User: The target is the iron donor protein CyaY from Buchnera aphidicola.

Target sequence: MQMDNNQYHQLVDHVMLQIQNYLDFYINSHEIDCEIKYNMLIIEFKNKNQIIINKQEFLQEIWMATKDTGYHFQYKNQNWICKRTDINFWTIISQCCFLECNVPFYFNQKK

Starting nanobody, numbered sequentially: QVQLVESGGGLVQPGRSLRLSCAASGYSISLLMMAWYRQAPGKQRELVASISSGGRTNYADSVKGRFTISRDNGKNTVYLQMNSLKPEDTAVYYCNVLFDGYWGQGTQVTVSS

Predicted structure:
């Protein structure tokens, strides 16, 4: 699916703000820092591992880097879907956060 | 197109063992965390065990030391070895991608004398 650049940024900005709002509200006792910089969201856990989420405007993708691997997501049917696994973005980020904190993360997202 | 098929359940006496299998088709599980959940009659589904793509495991306190989750990425399959079974382990067991909302039929495990 082809989006114009404004639509792409609106969608990804919404995702990044949803992550930041969730982390700011629920997790201050877990010493997790979350910062948005221009085209990038950085999550830093207590153990200093990071998840980095980048906009890839040219490809119209979201890229996520973890200590172990990277994930690339395409927008399909109103969802961000991992290209290699076909799994929803929210499931992947929840798994990555759980691996670092050993507690479940519920990034709420309406259908 | 994602399909997870659980098998290996049955009726067993307390203290015995069972091995559950979960075969995935439609996509590779090699990069995903996988989990076993269970649901007893009248109760909510609960997480029993999880395994990361790199083999790190986590267990509910009620099964720690008795259950072992493992994976075979070459067969696209996840296993749950259940030892020293107790009547309170009676439930339908479900395999899933950790934190995903898709659920199969599960496999019934009944532990009764």
């Amino acid at each position: 699916m082809q989006m114009d650049n404004n639509q792409y940024h609106q969608l990804v900005d919404h995702v990044m703000l949803q992550i930041q709002n969730y982390l700011d509200f629920y997790i201050n006792s877990h010493e997790i820092d979350c910062e948005i910089k221009y085209n990038m969201l950085i999550i830093e856990f207590k153990n200093k591992n990071q998840i980095i989420i980048n906009k890839q405007e040219f490809l119209q993708e979201i890229w996520m880097a973890t200590k172990d691997t990277g994930y690339h997501f395409q927008y399909k049917n109103q969802n961000w879907i991992c290209k290699r696994t076909d799994i929803n973005f929210w499931t992947i980020i929840s798994q990555c956060c759980f691996l670092e904190c050993n507690v479940p993360f519920y990034f709420n997202q309406k259908k | 197109q994602v399909q997870l098929v659980e098998s290996g359940g049955g009726l067993v006496q307390p203290g015995r063992s069972l091995r559950l299998s979960c075969a995935a088709s439609g996509y590779s599980i090699s990069l995903l965390m996988m989990a076993w959940y269970r649901q007893a009659p009248g109760k909510q589904r609960e997480l029993v065990a999880s395994i990361s793509s790199g083999g790190r495991t986590n267990y509910a306190d009620s099964v720690k030391g008795r259950f072992t989750i493992s994976r075979d990425n070459g067969k696209n399959t996840v296993y749950l070895q259940m030892n020293s079974l107790k009547p309170e382990d009676t439930a339908v067991y479900y395999c899933n991608v950790l934190f995903d909302g898709y659920w199969g039929q599960g496999t019934q495990v009944t532990v009764s004398s």

Expert: All structures and outcomes here come from computational prediction and are untested by experiment.

User: Binder R56 touches target L99 and hydrogen-bonds to its backbone. Binder L98 packs against target Q95 and F98, with a backbone hydrogen bond to Q95. Is R56H+L98Y predicted to bind better than the starting sequence?

Expert: No, it is predicted to be a poorer binder. No reliable pose emerges, and either mutation could be responsible. The starting sequence remains the parent for the next variant.

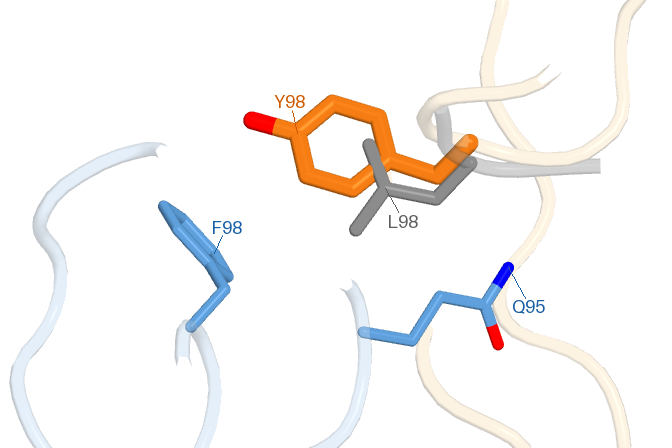
L98Y beside target Q95 and F98, with the old side chain gray, the new one orange and target residues blue. The close-ups each come from a single predicted structure, whose polar contacts are dashed; the text follows the consensus of the predictions, so the two can differ.

User: Binder S52, in CDR2, grazes target L99. If I introduce S52R, does predicted binding go down?

Expert: Yes, it drops. The complex cannot be modelled with confidence, perhaps because arginine needs more room than this spot offers. The parent sequence stays.

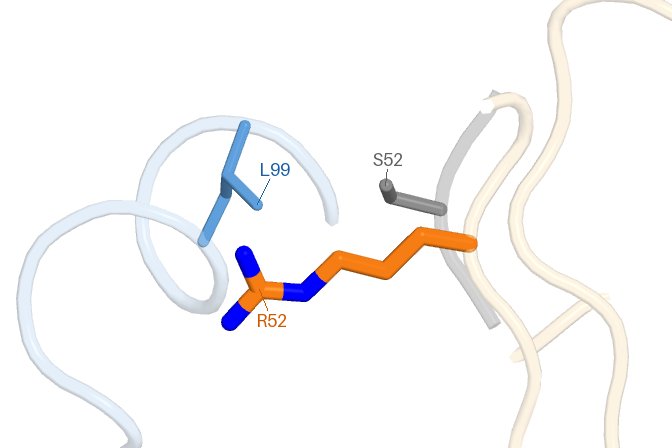
S52R beside target L99.

User: Binder L98, in CDR3, lies against target Q95 and F98. Is modelled binding diminished with L98P alone?

Expert: No, it is enhanced, and L98P is kept. Proline loses that packing but retains the backbone hydrogen bond to Q95. Elsewhere, binder L31 gains a backbone hydrogen bond to target Y71, binder S52 hydrogen-bonds to target D68, and binder F99 reaches target T91. The benefit may come from this wider adjustment.

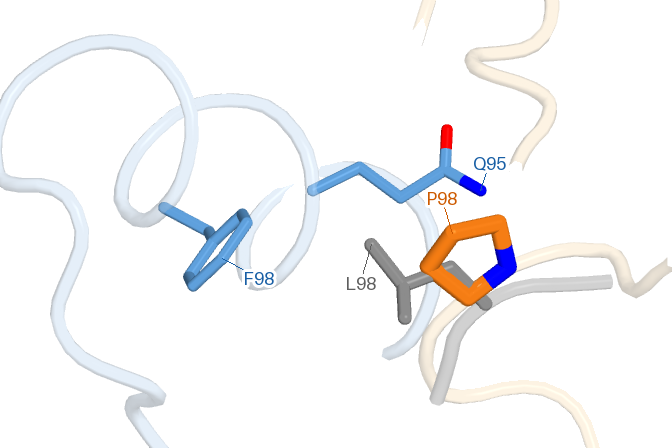
L98P beside target Q95 and F98.

User: Binder F99 rests against target T91, S94, Q95, F98, P104 and Y106, with a backbone hydrogen bond to T91. Binder D100 only brushes target I87 and T91. Is F99L+D100E a stronger binder in the prediction?

Expert: No, it is predicted to be much weaker, with no dependable pose, and is discarded. Leucine may cover too little of the ring's broad patch, but the mutations cannot be separated here.

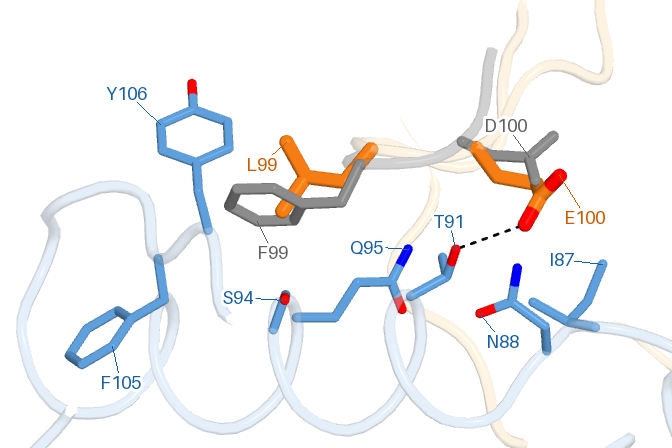
F99L+D100E near target I87, T91, Q95 and Y106.

User: Binder R56 now forms salt bridges with target D68 and E100 and touches target L99, while binder F99 holds that same patch. Tell me if R56A+F99L compromises predicted binding.

Expert: Yes, severely, so the parent sequence stays. There is no trustworthy pose. F99L becomes a suspect, being common to both failed pairs, though alanine also removes the charge behind those salt bridges.

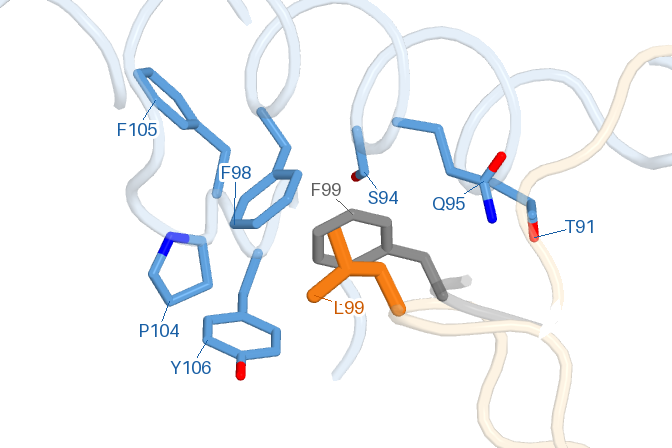
F99L among target T91, Q95, F98 and Y106.

User: Binder L31, in CDR1, packs against target R84 and T85. Its backbone hydrogen-bonds to target Y71, as that of binder P98 does to target Q95. Does L31Q+P98S bring about stronger computed binding?

Expert: No, computed binding weakens sharply, leaving no convincing pose, and the pair is dropped. Both mutations make a nonpolar side chain polar, which may cost packing or loop shape.

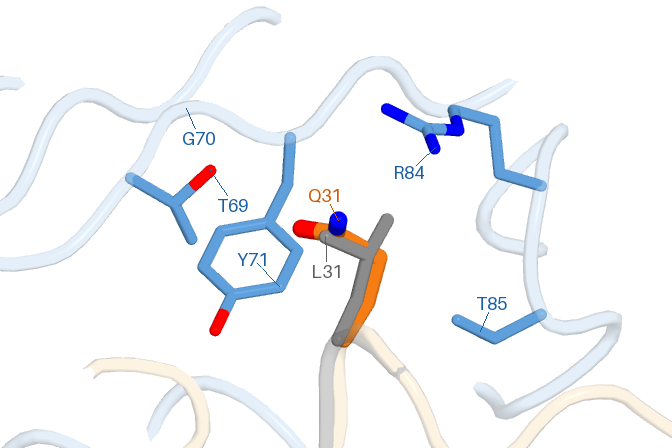
L31Q laid onto the parent sequence's pose, near target Y71, R84 and T85.

User: Binder N58 hydrogen-bonds to target N102, and binder D100 hardly reaches target I87 and T91. Is N58K+D100E expected to be a better binder than the parent sequence?

Expert: Yes, it is the better binder in the prediction, and both mutations carry forward. Binder K58 still bonds to N102 and adds a hydrogen bond to the target L99 backbone. Binder E100 packs against I87 and T91 and hydrogen-bonds to T91, although binder R56 loses its packing on target L99. Longer reach plausibly helps at either position. With D100E tolerated here, suspicion of F99L grows.

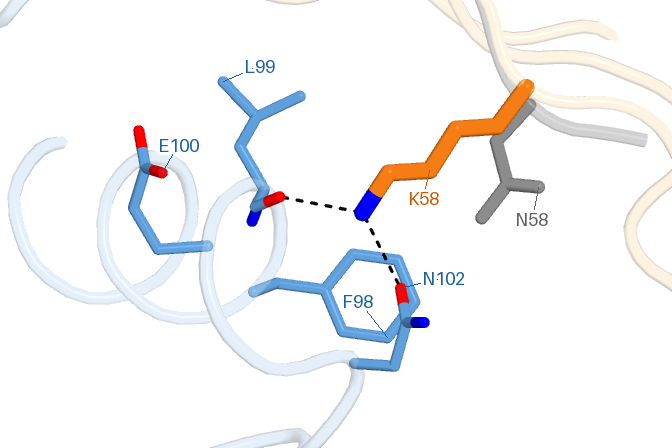
N58K near target F98, L99 and N102.

User: Binder L31 touches target T69, R84 and T85, besides its backbone bond to target Y71. If I introduce L31I, does modelled binding go down?

Expert: No, it goes up, and L31I joins the parent sequence. Isoleucine keeps the hydrogen bond and packs against Y71, R84 and T85. Branching closer to the backbone may fit the tyrosine ring better.

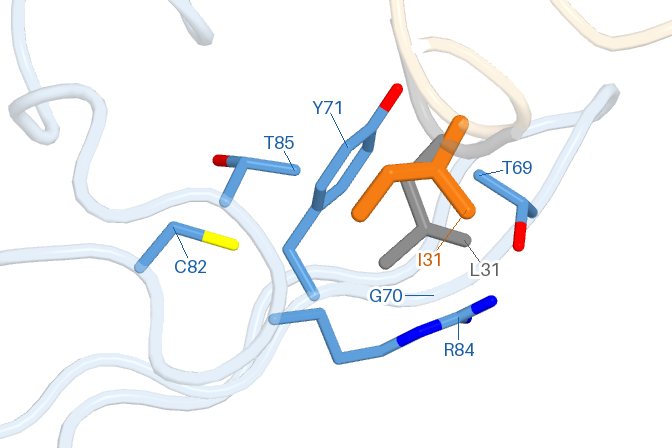
L31I near target T69, Y71, R84 and T85.

User: Binder L32 sits against target T85 and I87. Is predicted binding diminished in the L32M variant?

Expert: Yes, greatly, so leucine stays. Methionine keeps both contacts and even reaches target I92, so the contacts do not explain the loss.

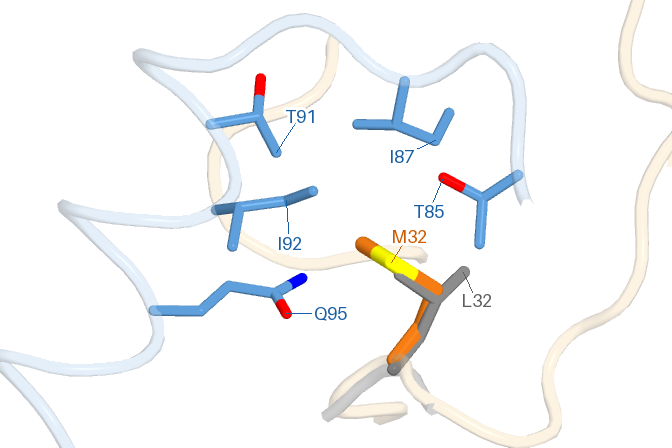
L32M near target T85, I87 and I92.

User: Binder L32 has those same partners, and binder S52 hydrogen-bonds to target D68 and touches target L99. Is L32I+S52T modelled as a stronger binder?

Expert: No, it is modelled as far weaker and is set aside. Isoleucine retains T85 and I87, while threonine keeps L99 but loses the D68 bond. Binder R56 regains target L99, but binder M33 loses it. Binder K58 also loses a hydrogen bond to the target F98 backbone, and binder E100 leaves target I87. Either newly beta-branched side chain might nudge the interface out of place.

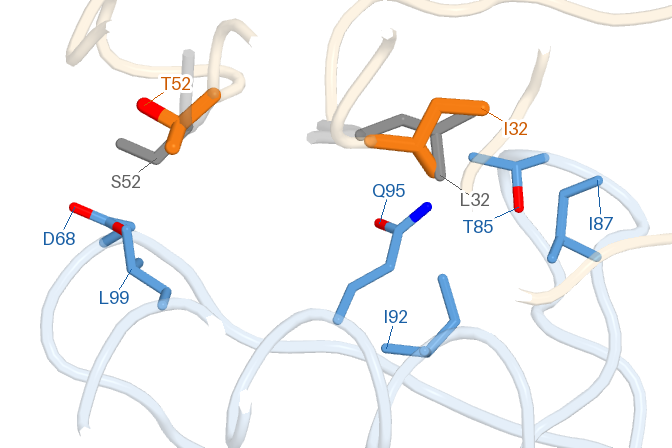
L32I+S52T near target D68, T85, I87 and L99.

User: Binder M33 packs against target Q95, F98 and L99, with a backbone hydrogen bond to Q95. Tell me if M33N compromises computed binding.

Expert: Yes, computed binding suffers heavily and no reliable pose remains, so methionine stays. A polar amide probably suits this largely hydrophobic stretch of helix poorly.

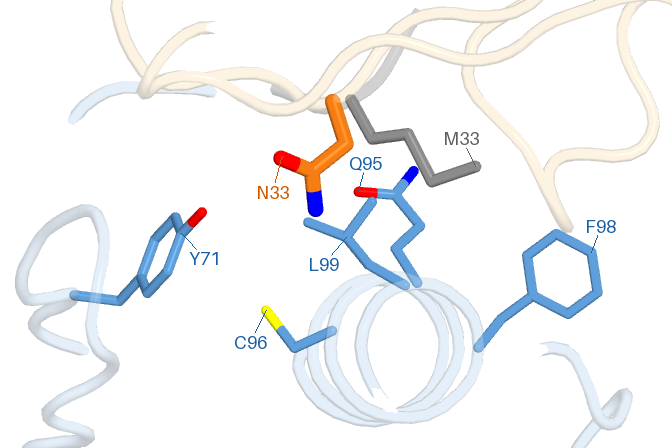
M33N near target Q95, F98 and L99.

User: Binder F99 still spans target T91, S94, Q95, F98, P104 and Y106. Does F99T bring about stronger predicted binding?

Expert: No, it weakens greatly, with no credible pose, and the parent sequence stands. This single mutation shows that the position matters, probably because threonine cannot replace the ring's broad nonpolar surface.

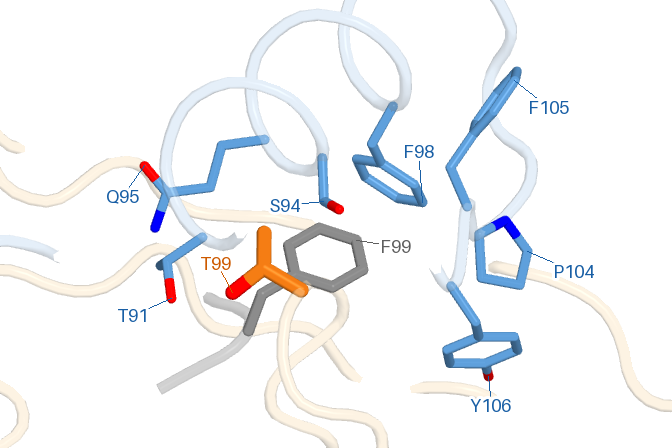
F99T among target S94, Q95, F98 and Y106.

User: Binder M33 lies on target Q95, F98 and L99, and binder V97 just skims Q95. Is M33Q+V97N predicted to be a better binder?

Expert: No, the prediction is far poorer, without a settled pose, and neither mutation is kept. Glutamine is nearer methionine's length, so polarity may again be the trouble, but V97N could also disturb the base of CDR3.

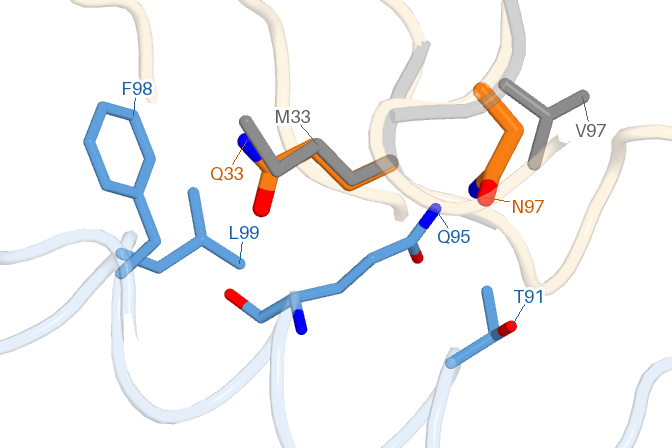
M33Q+V97N laid onto the parent sequence's pose, near target Q95, F98 and L99.

User: Binder S52 bonds to target D68 and touches target L99, while binder G101 has no consistent target contact. If I introduce S52G+G101D, does expected binding go down?

Expert: No, it goes up, and this becomes the parent sequence. Neither new residue contacts the target steadily, so contacts offer no explanation. The serine's hydrogen bond appears dispensable, at least in this combination.

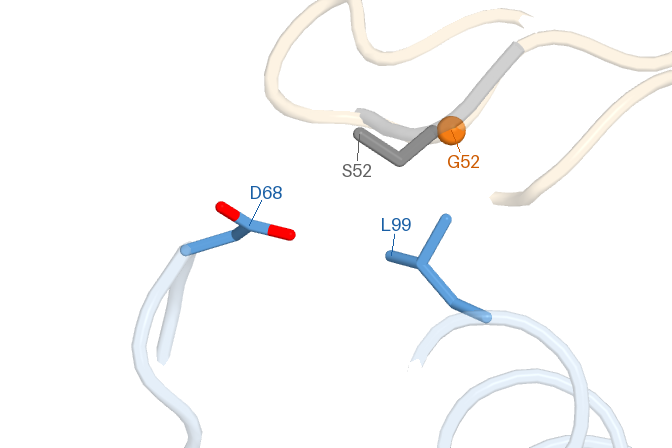
S52G near target D68 and L99.

User: Binder Y27 packs against target T85 and I87, and binder S53 lightly touches target D68, T69 and Y71. Is modelled binding diminished in Y27R+S53P?

Expert: No, it is enhanced, and both are kept. Arginine packs along target T85, D86 and I87, hydrogen-bonds to the T85 and D86 backbones, and forms a salt bridge with D86. Proline settles against T69 and may stiffen CDR2. Either could supply the gain.

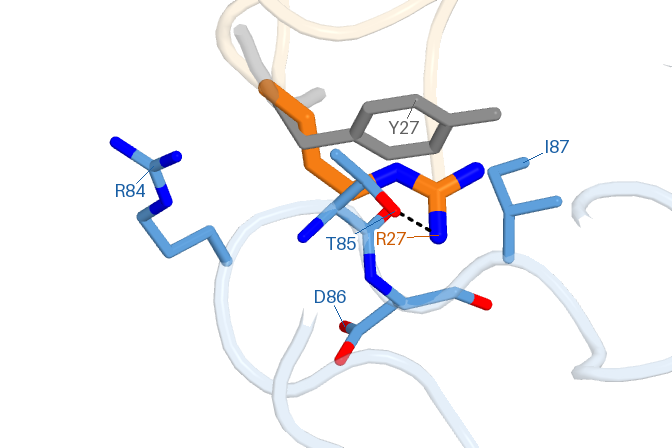
Y27R near target T85, D86 and I87.

User: Binder R27 holds that network on target T85, D86 and I87, while binder P98 offers only its backbone bond to target Q95. Is R27Y+P98L, which restores both original residues, predicted to be stronger?

Expert: Yes, stronger in the prediction, and it becomes the parent sequence. Tyrosine gives up D86 but packs on T85 and I87 and bonds to the T85 backbone. Leucine keeps the Q95 bond and again packs against target Q95 and F98. Binder R56 gains packing on target L99, and binder K58 gains target F98 and a hydrogen bond to the target C101 backbone, while binder F99 loses packing on target T91 and P104. The salt bridge seems unnecessary, and the best residue at binder position 98 may depend on the surrounding sequence.

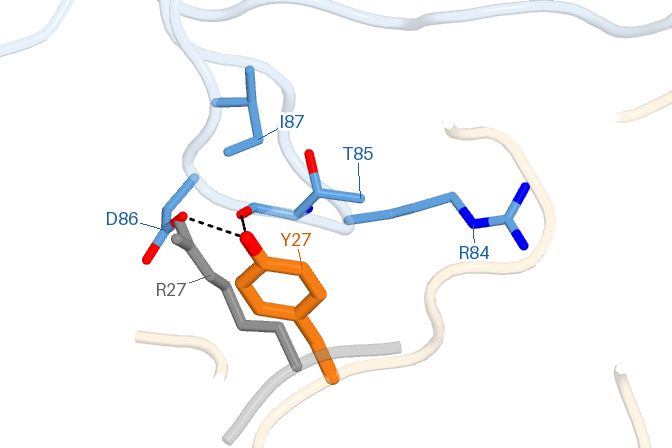
R27Y near target T85, D86 and I87.

User: Binder F99 now packs against target S94, Q95, F98 and Y106. Tell me if F99Q compromises predicted binding.

Expert: Yes, by a large margin, so phenylalanine stays. Glutamine hydrogen-bonds to the target F105 backbone but loses the ring's packing, and binder Y27 loses target I87 and its bond to target T85. The polar contact apparently cannot make up for the aromatic surface.

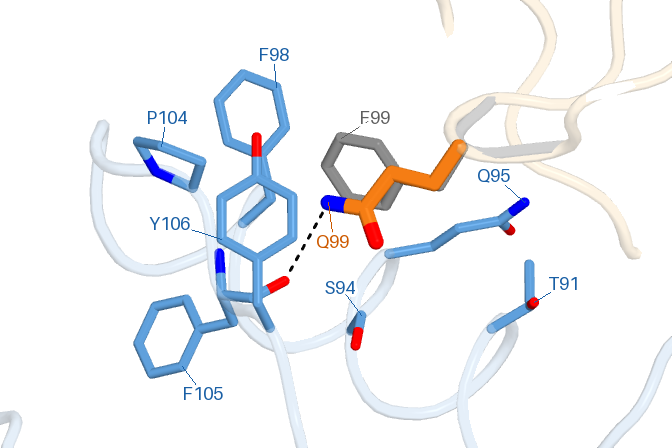
F99Q near target Q95, F98, F105 and Y106.

User: Which design is best overall?

Expert: The current parent sequence, which differs from the start by L31I+S52G+S53P+N58K+D100E+G101D. It is predicted to bind far better, with a confidently modelled interface.

Final sequence: QVQLVESGGGLVQPGRSLRLSCAASGYSISILMMAWYRQAPGKQRELVASIGPGGRTKYADSVKGRFTISRDNGKNTVYLQMNSLKPEDTAVYYCNVLFEDYWGQGTQVTVSS

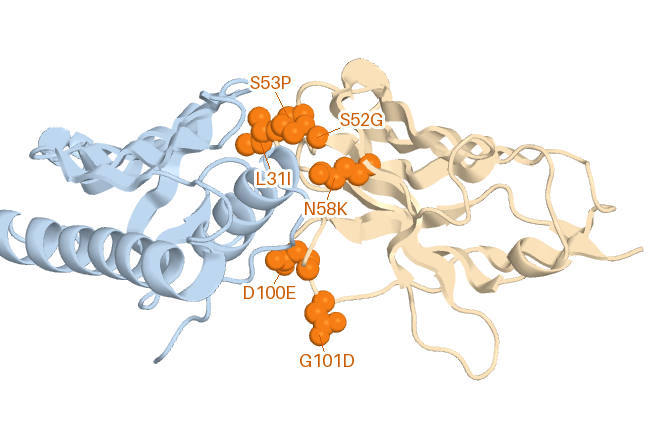
The final complex, with the target pale blue, the binder pale orange and side chains that differ from the start as orange spheres.

User: What does this target want from a binder?

Expert: The predictions favor nonpolar cover for the target helix around Q95, F98 and L99. Binder M33 and aromatic F99 supply it, helped by L98 and framework L47. Against the target's T85 and I87 loop, they favor binder Y27 and L32, with I31 bridging target T85 and Y71.

Around that core, they favor long charged side chains: binder R56 pairing with target D68 and E100, binder K58 reaching target N102 and nearby backbone, and binder E100 bonding to target T91. Binder G52 and P53 also suit the models, although support for all these edge positions comes from paired mutations.

The predictions argue against polar residues at binder 33, losing the ring at binder 99, bulk at binder 52, and even conservative replacement of binder L32.